# Minibinder variants against a YgjP-like metallopeptidase domain

The target was a bacterial YgjP-like metallopeptidase domain-containing protein.

Target sequence: MLVVHTKILQDRTKQEQEVAYTIRKSKRTKSVSLTVHADGTVVVTLPFRAMDSIAAAFVREKEEWLLRRMNYFRKFENTALVSLTRKDYLKNKERARALAHERIEHFNFLYKYSYNSVSIRDQKTCWGSCSSKKNLSFNYKIVFISEALRDYVIVHELCHLQELNHSKNFWALVARTIPNYKECKKELGRIL

Starting binder: MEGLFSEDYELISFAYLKRIGDGRYAKVYQARAVPKDKAERFRAYVEAHPDTEITDEEADEVLR

This is the structural model for those sequences.
Amino acid sequence: MLVVHTKILQDRTKQEQEVAYTIRKSKRTKSVSLTVHADGTVVVTLPFRAMDSIAAAFVREKEEWLLRRMNYFRKFENTALVSLTRKDYLKNKERARALAHERIEHFNFLYKYSYNSVSIRDQKTCWGSCSSKKNLSFNYKIVFISEALRDYVIVHELCHLQELNHSKNFWALVARTIPNYKECKKELGRIL
Amino acid sequence: MEGLFSEDYELISFAYLKRIGDGRYAKVYQARAVPKDKAERFRAYVEAHPDTEITDEEADEVLR
Repeated sequence: MLVVHTKILQDRTKQEQEVAYTIRKSKRTKSVSLTVHADGTVVVTLPFRAMDSIAAAFVREKEEWLLRRMNYFRKFENTALVSLTRKDYLKNKERARALAHERIEHFNFLYKYSYNSVSIRDQKTCWGSCSSKKNLSFNYKIVFISEALRDYVIVHELCHLQELNHSKNFWALVARTIPNYKECKKELGRIL
Repeated sequence: MEGLFSEDYELISFAYLKRIGDGRYAKVYQARAVPKDKAERFRAYVEAHPDTEITDEEADEVLR
């Protein structure tokens, strides 16, 4: 097992962050990969005949992505979504539905928008959606994030009932109840 | 990465669920350099399955 220690300069903070990664060679793959595990371990997998120097080059190419993923797991270690499974979706689907209805009712006391339906999804790339037919959907994972982030997701989709595009008008609607929506949007992008 | 990979390769990044035993899974993030035809096939697979998290077995099969 080969472990490499390197330092990566984080552009936003100008701080160096020490990163350790393991190089593994495999006959079963023809491609180079860089993997970040939930426990913070980082593995570069190379094809069996590839030179070890390719690992360092790939890490350099993906260094900002790598730091983002490592920091994500570090930040959300006890509340992160790292162990969620299909069983967790099935267990929590109805709880998520109840939560979504409760929070929609709360905010819609102010907004007073009409909608057709609410459904719960297990999607990897989005927290919610609103169709042109006014069908709202929410990721079941809203039960595992902070109340502030959850409420932002609810309000975001509610406001799409009035403004389908992410225009200035749309964000003005969101800001009526979620004035810090920019931070919420940024944080949610980091989680998914 | 021009010098490390030909123009026929594409860098993709994704998350998948890795089985960790006892019926549980953990989320894993991976960046991979793959041939462009496999990258397109992977994107098509993901787009066709928007409601589920891909597993490590599914990712390996599609990118094989």

All structures and mutation effects were computed, not measured by experiment.

## R24M and V46A

R24M and V46A, applied to the starting design, yielded a predicted looser binder and were dropped. R24, on the binder's second strand, had grazed target T85, whereas M24 found no steady partner. Position 46, in the first helix, made no lasting contact either way. The binder shifted and its S13 gained a hydrogen bond to target W65, leaving the decline unexplained.

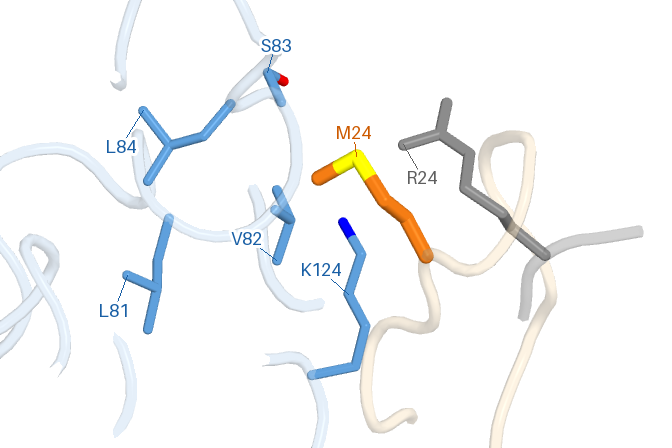
R24M near target L81–L84 and K124, with the old side chain gray, the new one orange and target residues blue. Only one of the repeated predictions is pictured each time, with dashes for its possible hydrogen bonds; a bond that most other predictions lack is treated as absent in the text.

## A33K and E53T

The A33K/E53T variant's affinity probably stayed level with the working design's. On the second strand, K33 kept its backbone pairing with target V32 and added a hydrogen bond to S31, contacts with V32 and F58, and a salt bridge to E61. Loop residue T53 brushed target K124. Binder F5 lost target F58 and binder L11 lost E61, perhaps cancelling the gains. Neither mutation was kept.

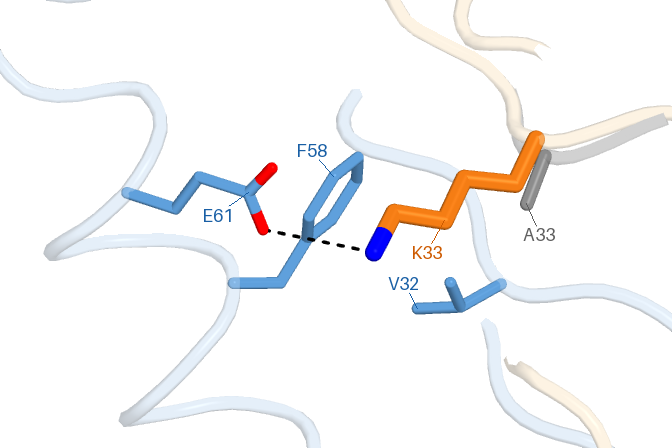
A33K with target V32, F58 and E61.

## K27N and A31V

The K27N/A31V variant was predicted to bind much worse and was discarded. No reliable binding mode emerged. Both positions lie on the second strand, where K27 had sat near the like-charged target K141, and A31 had paired with target L34 and touched W65. Branched valine may have fitted poorly there, but its effect could not be separated from asparagine's.

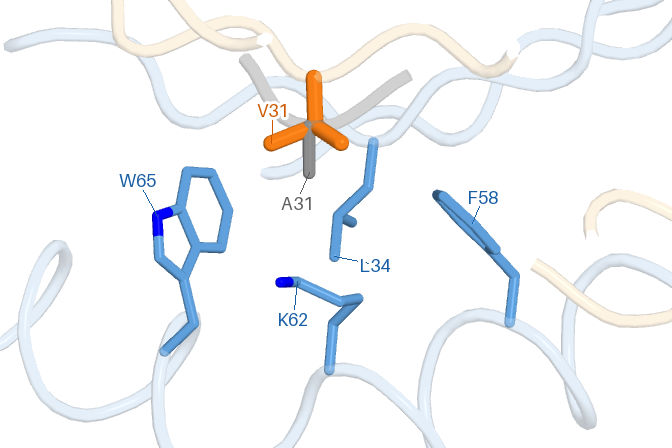
A31V laid onto the earlier pose, with target L34, F58, K62 and W65.

## Y29L and E53P

With Y29L and E53P, predicted affinity fell sharply, and the pair was dropped. The model could not place this binder with confidence. Y29, on the second strand, had paired with target V36 and nestled against W65, R69, Y72 and F73, while E53 had lacked a steady partner. Leucine probably could not replace the broad ring, though proline may also have strained the loop.

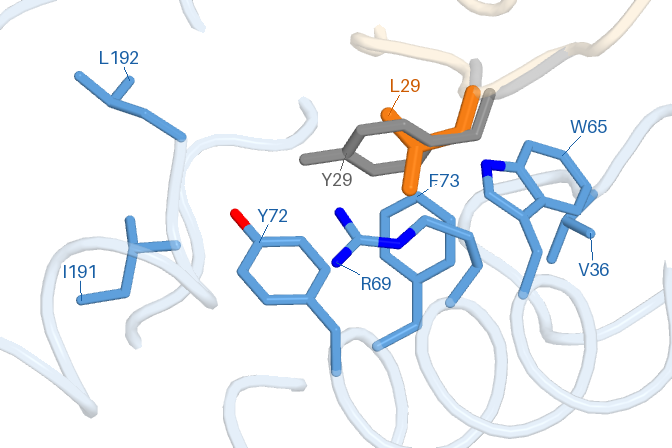
Y29L laid onto the earlier pose, with target V36, W65, R69, Y72 and F73.

## A26E and K27P

Carrying A26E and K27P, the binder was expected to attach less firmly, and neither was retained. Its position on the target became uncertain. A26 had only skimmed target V82. Proline lacks a backbone NH and may have distorted the second strand, although the added glutamate could also have contributed.

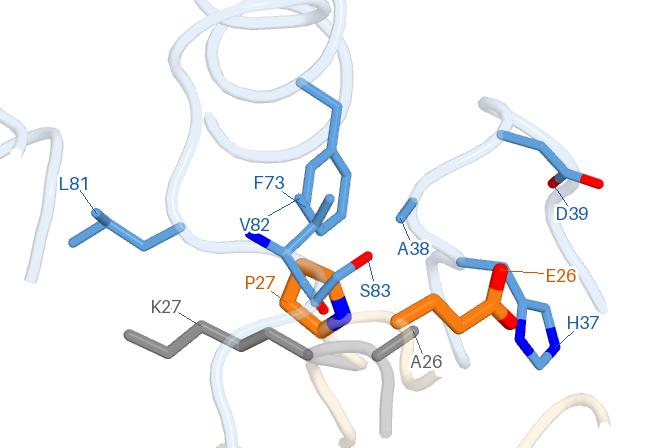
A26E and K27P laid onto the earlier pose, near target H37, A38, D39 and V82.

## R24L and Y29V

R24L and Y29V yielded a far looser predicted binder and were set aside. No dependable complex was found. R24 had hardly touched the target, so losing Y29's ring from target W65, R69, Y72 and F73 seemed the likelier cause, echoing Y29L.

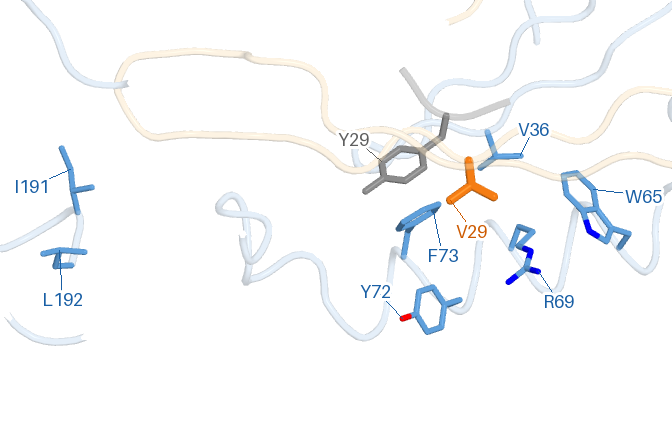
Y29V with target V36, W65, R69, Y72 and F73.

## A26I

The A26I variant's affinity probably sank below the working design's, so alanine stayed. Isoleucine rested against target A38, where alanine had only grazed V82. Binder K18 gained a hydrogen bond to target H37, and binder V28 met T35 and H37. These added contacts did not account for the decline.

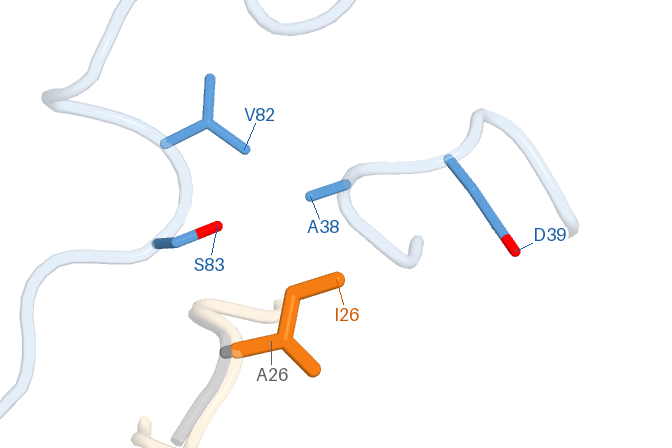
A26I with target A38, D39, V82 and S83.

## V34Q

The V34Q variant bound worse in the prediction and was not kept. On the second strand, glutamine turned a faint contact with target S31 into a hydrogen bond, and the binder shifted. Valine's stronger preference for strands may have been worth more than that bond.

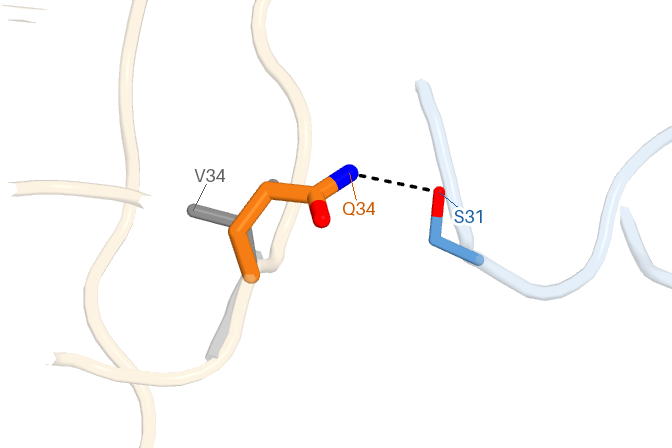
V34Q with target S31.

## Y29F and R32W

With Y29F and R32W, predicted affinity increased, and this became the working design. F29 preserved all of tyrosine's contacts, suggesting that the hydroxyl was dispensable. W32, further along the strand, lay across target S31 and S33 as arginine had.

The binder shifted, bringing its K27 against target Y72 and its D56 to target S26 and R28. Binder L11 lost target E61, and binder Q30 lost S33. Neither mutation could be credited alone.

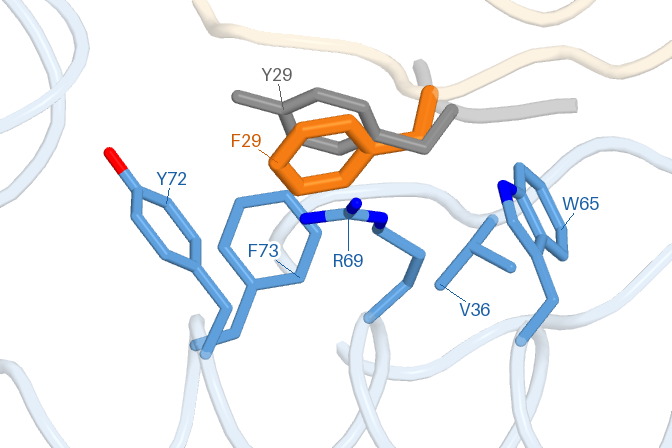
Y29F with target V36, W65, R69, Y72 and F73.

## R24W and E57Q

Carrying R24W and E57Q, the binder was expected to attach much less firmly, and both were dropped. W24 reached target V82, S83 and L84, where arginine had no steady contact. The binder moved, and its Y9 met target K62. Position 57, in the second helix, brushed target R28 before and after. Losing an acid near that arginine may have hurt, but the contacts offered no clear cause.

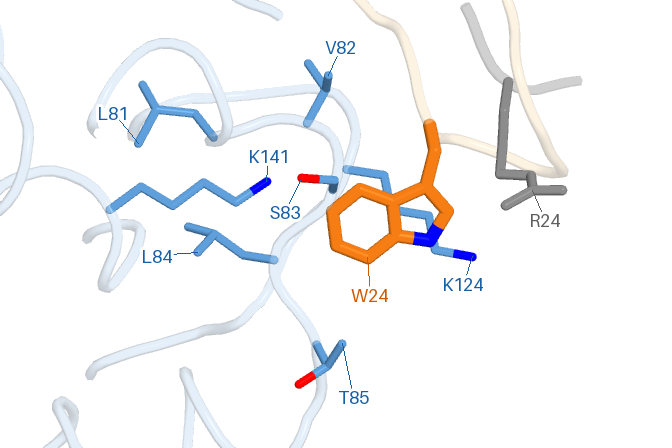
R24W with target V82, S83, L84 and their neighbors.

## A31M

A31M yielded a predicted tighter binder and was carried forward. Methionine retained the backbone pairing with target L34 and the contact with W65, and also reached F58 and K62. Its flexible, unbranched chain plausibly filled space that alanine left empty and valine could not span. As the binder shifted, its Q30 met target T35 and its E57 met R28, while its A33 left F58 and its D56 and D60 left T29.

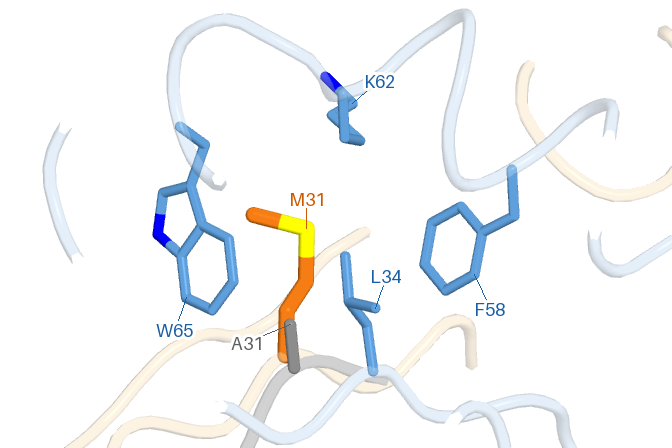
A31M with target L34, F58, K62 and W65.

## E53P and D56P

The E53P/D56P variant's affinity probably sank far below the working design's, and it was discarded. D56, in the second helix, had formed a salt bridge with target R24, a hydrogen bond with S26 and a contact with R28. P56 instead touched target T29 and T45, and binder D60 also met T29. P53 had no steady partner. Lost polar bonds probably mattered, though either proline could have disturbed the backbone.

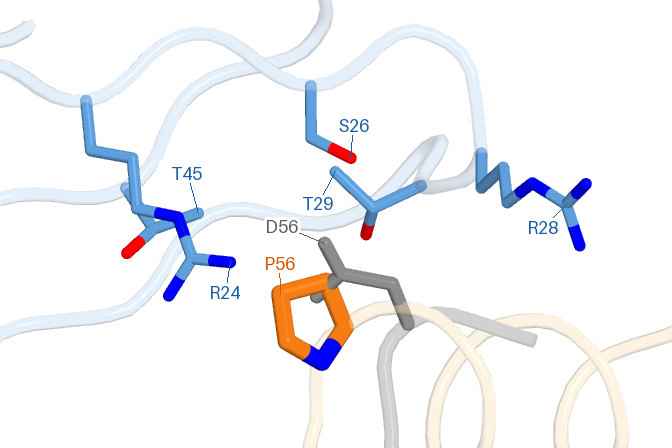
D56P with target R24, S26, R28, T29 and T45.

## E57Y

The E57Y variant was predicted to bind worse, so glutamate stayed. Both side chains lay against target R28, but tyrosine carried no negative charge. Together with the E57Q variant, this suggested that an acid suited the site.

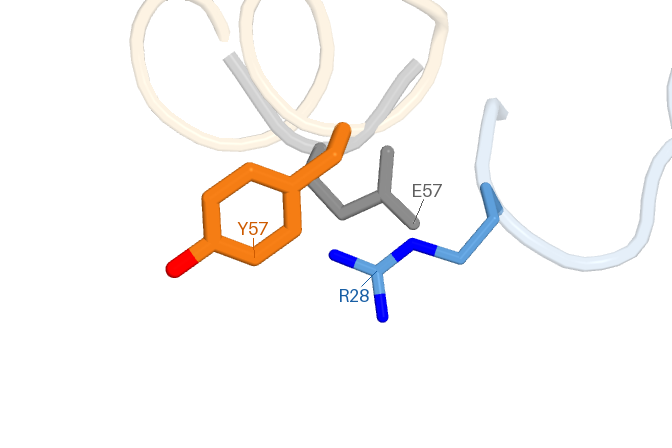
E57Y with target R28.

## L11K

With L11K, predicted affinity stayed put, and leucine was retained. On the first strand, lysine kept the contacts with target F58 and K62 and added a salt bridge to E61. Binder M1, W32 and A33 gained target P47, T29 and F58 respectively, while binder Q30 lost T35. The cost of partly burying a charge may have offset the salt bridge.

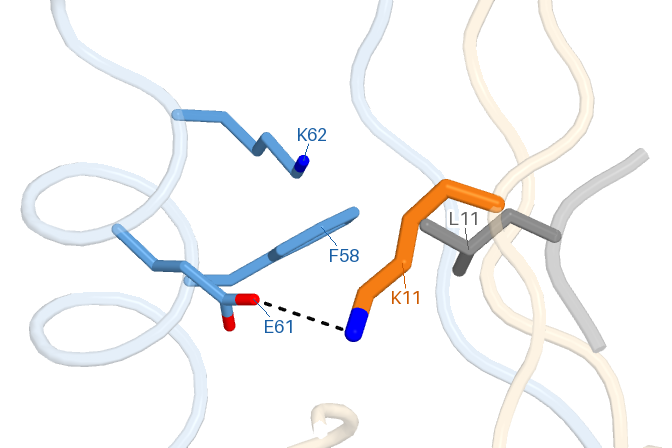
L11K with target F58, E61 and K62.

## F5R

Carrying F5R, the binder was expected to attach about as firmly, and the mutation was not adopted. Loop residue F5 had covered target A57, F58 and E61, whereas arginine made no lasting contact. The binder shifted, and its M31 traded target F58 for side-chain contact with L34. The loop's contacts therefore appeared dispensable.

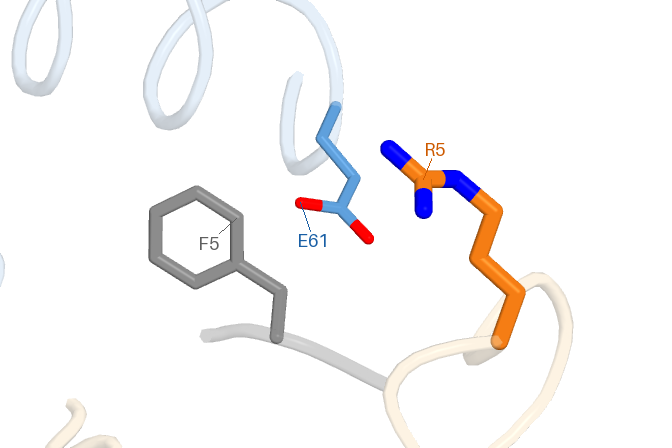
F5R with target E61.

## L11F, S13D, L17K and A33L

L11F, S13D, L17K and A33L together yielded a predicted tighter binder, which became the working design. On the first strand, F11 added target E61 to the contacts with F58 and K62. D13 stayed against target W65, hydrogen-bonded to it and formed a salt bridge with R69. Position 17 remained without a steady partner.

On the second strand, L33 kept the pairing with target V32, leaned against that residue and added a backbone hydrogen bond to S31. Binder D56 regained target T29, and binder Q30 lost T35. Fuller packing and charge pairing could both have helped, but no mutation was isolated.

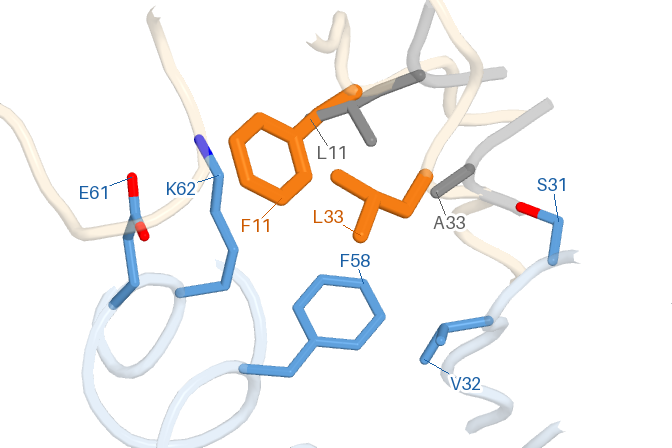
L11F and A33L with target S31, V32, F58, E61 and K62.

## G3N, D13I, F29V and L33W

The G3N/D13I/F29V/L33W variant's affinity probably fell far below the working design's, and all four were dropped. I13 still touched target W65 but lost both polar bonds. V29 kept its backbone pairing and target W65 and F73, but lost R69 and Y72. W33 added target F58, while loop position 3 only grazed E61 either way.

The binder shifted, with scattered gains and losses that included its K27 leaving target Y72 and pairing with A38. The losses at binder positions 13 and 29 were the likeliest causes.

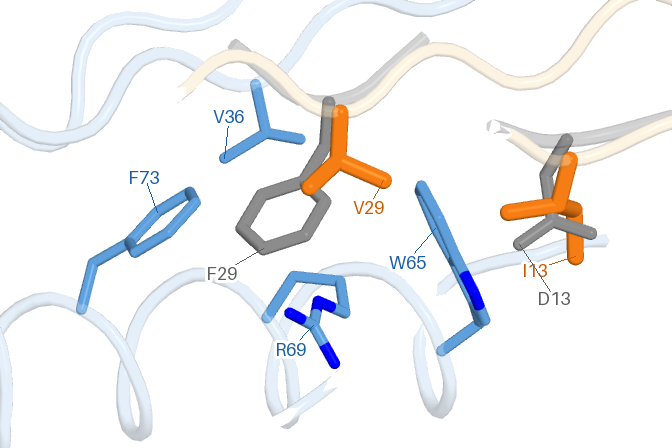
F29V and D13I with target V36, W65, R69 and F73.

## D60E

The D60E variant was predicted to bind about as well, so aspartate stayed. In the second helix, the longer acid exchanged a contact with target R28 for one with T29 and a hydrogen bond to the K30 backbone, apparently an even trade.

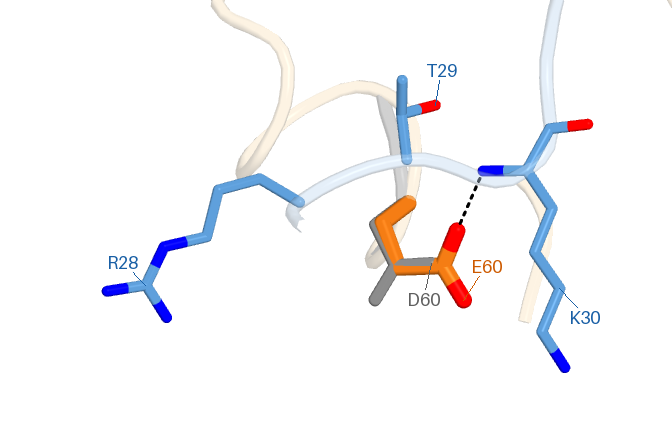
D60E with target R28, T29 and K30.

## The final design and what the target favors

The best design carried L11F, S13D, L17K, Y29F, A31M, R32W and A33L. Its modelled interface was confident, and it was predicted to bind far better than the start.

Final binder: MEGLFSEDYEFIDFAYKKRIGDGRYAKVFQMWLVPKDKAERFRAYVEAHPDTEITDEEADEVLR

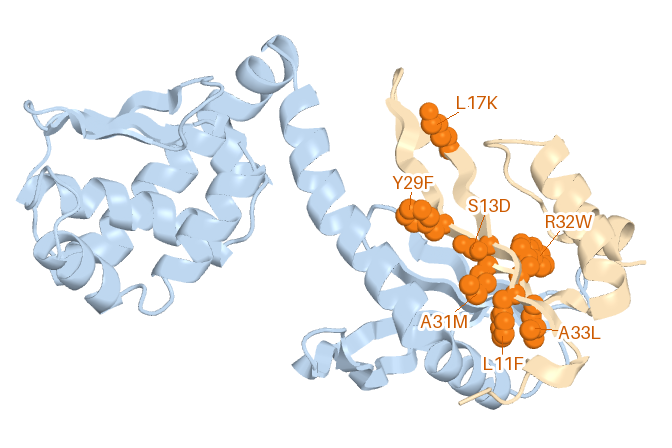
The final complex, with the target pale blue, the binder pale orange and the changed side chains as orange spheres.

The predictions favored a binder strand that paired through positions 29, 31 and 33 with target V36, L34 and V32. They favored an aromatic ring at 29 against target W65, R69, Y72 and F73, and a long, flexible hydrophobic chain at 31 reaching F58 and K62. Binder F11, W32 and L33 supplied further packing, though each arrived with other mutations.

Acids appeared to suit the target's arginines, with binder D13 facing R69, D56 facing R24 and E57 facing R28. Binder positions 5 and 60 tolerated the substitutions tried.

The predictions disfavored variants with aliphatic residues at 29, neutral residues at 57, prolines at 27, 53 or 56, or replacements at 24, although most of these came in combination. Extra contacts alone were not enough, as the predicted declines with A26I and V34Q showed.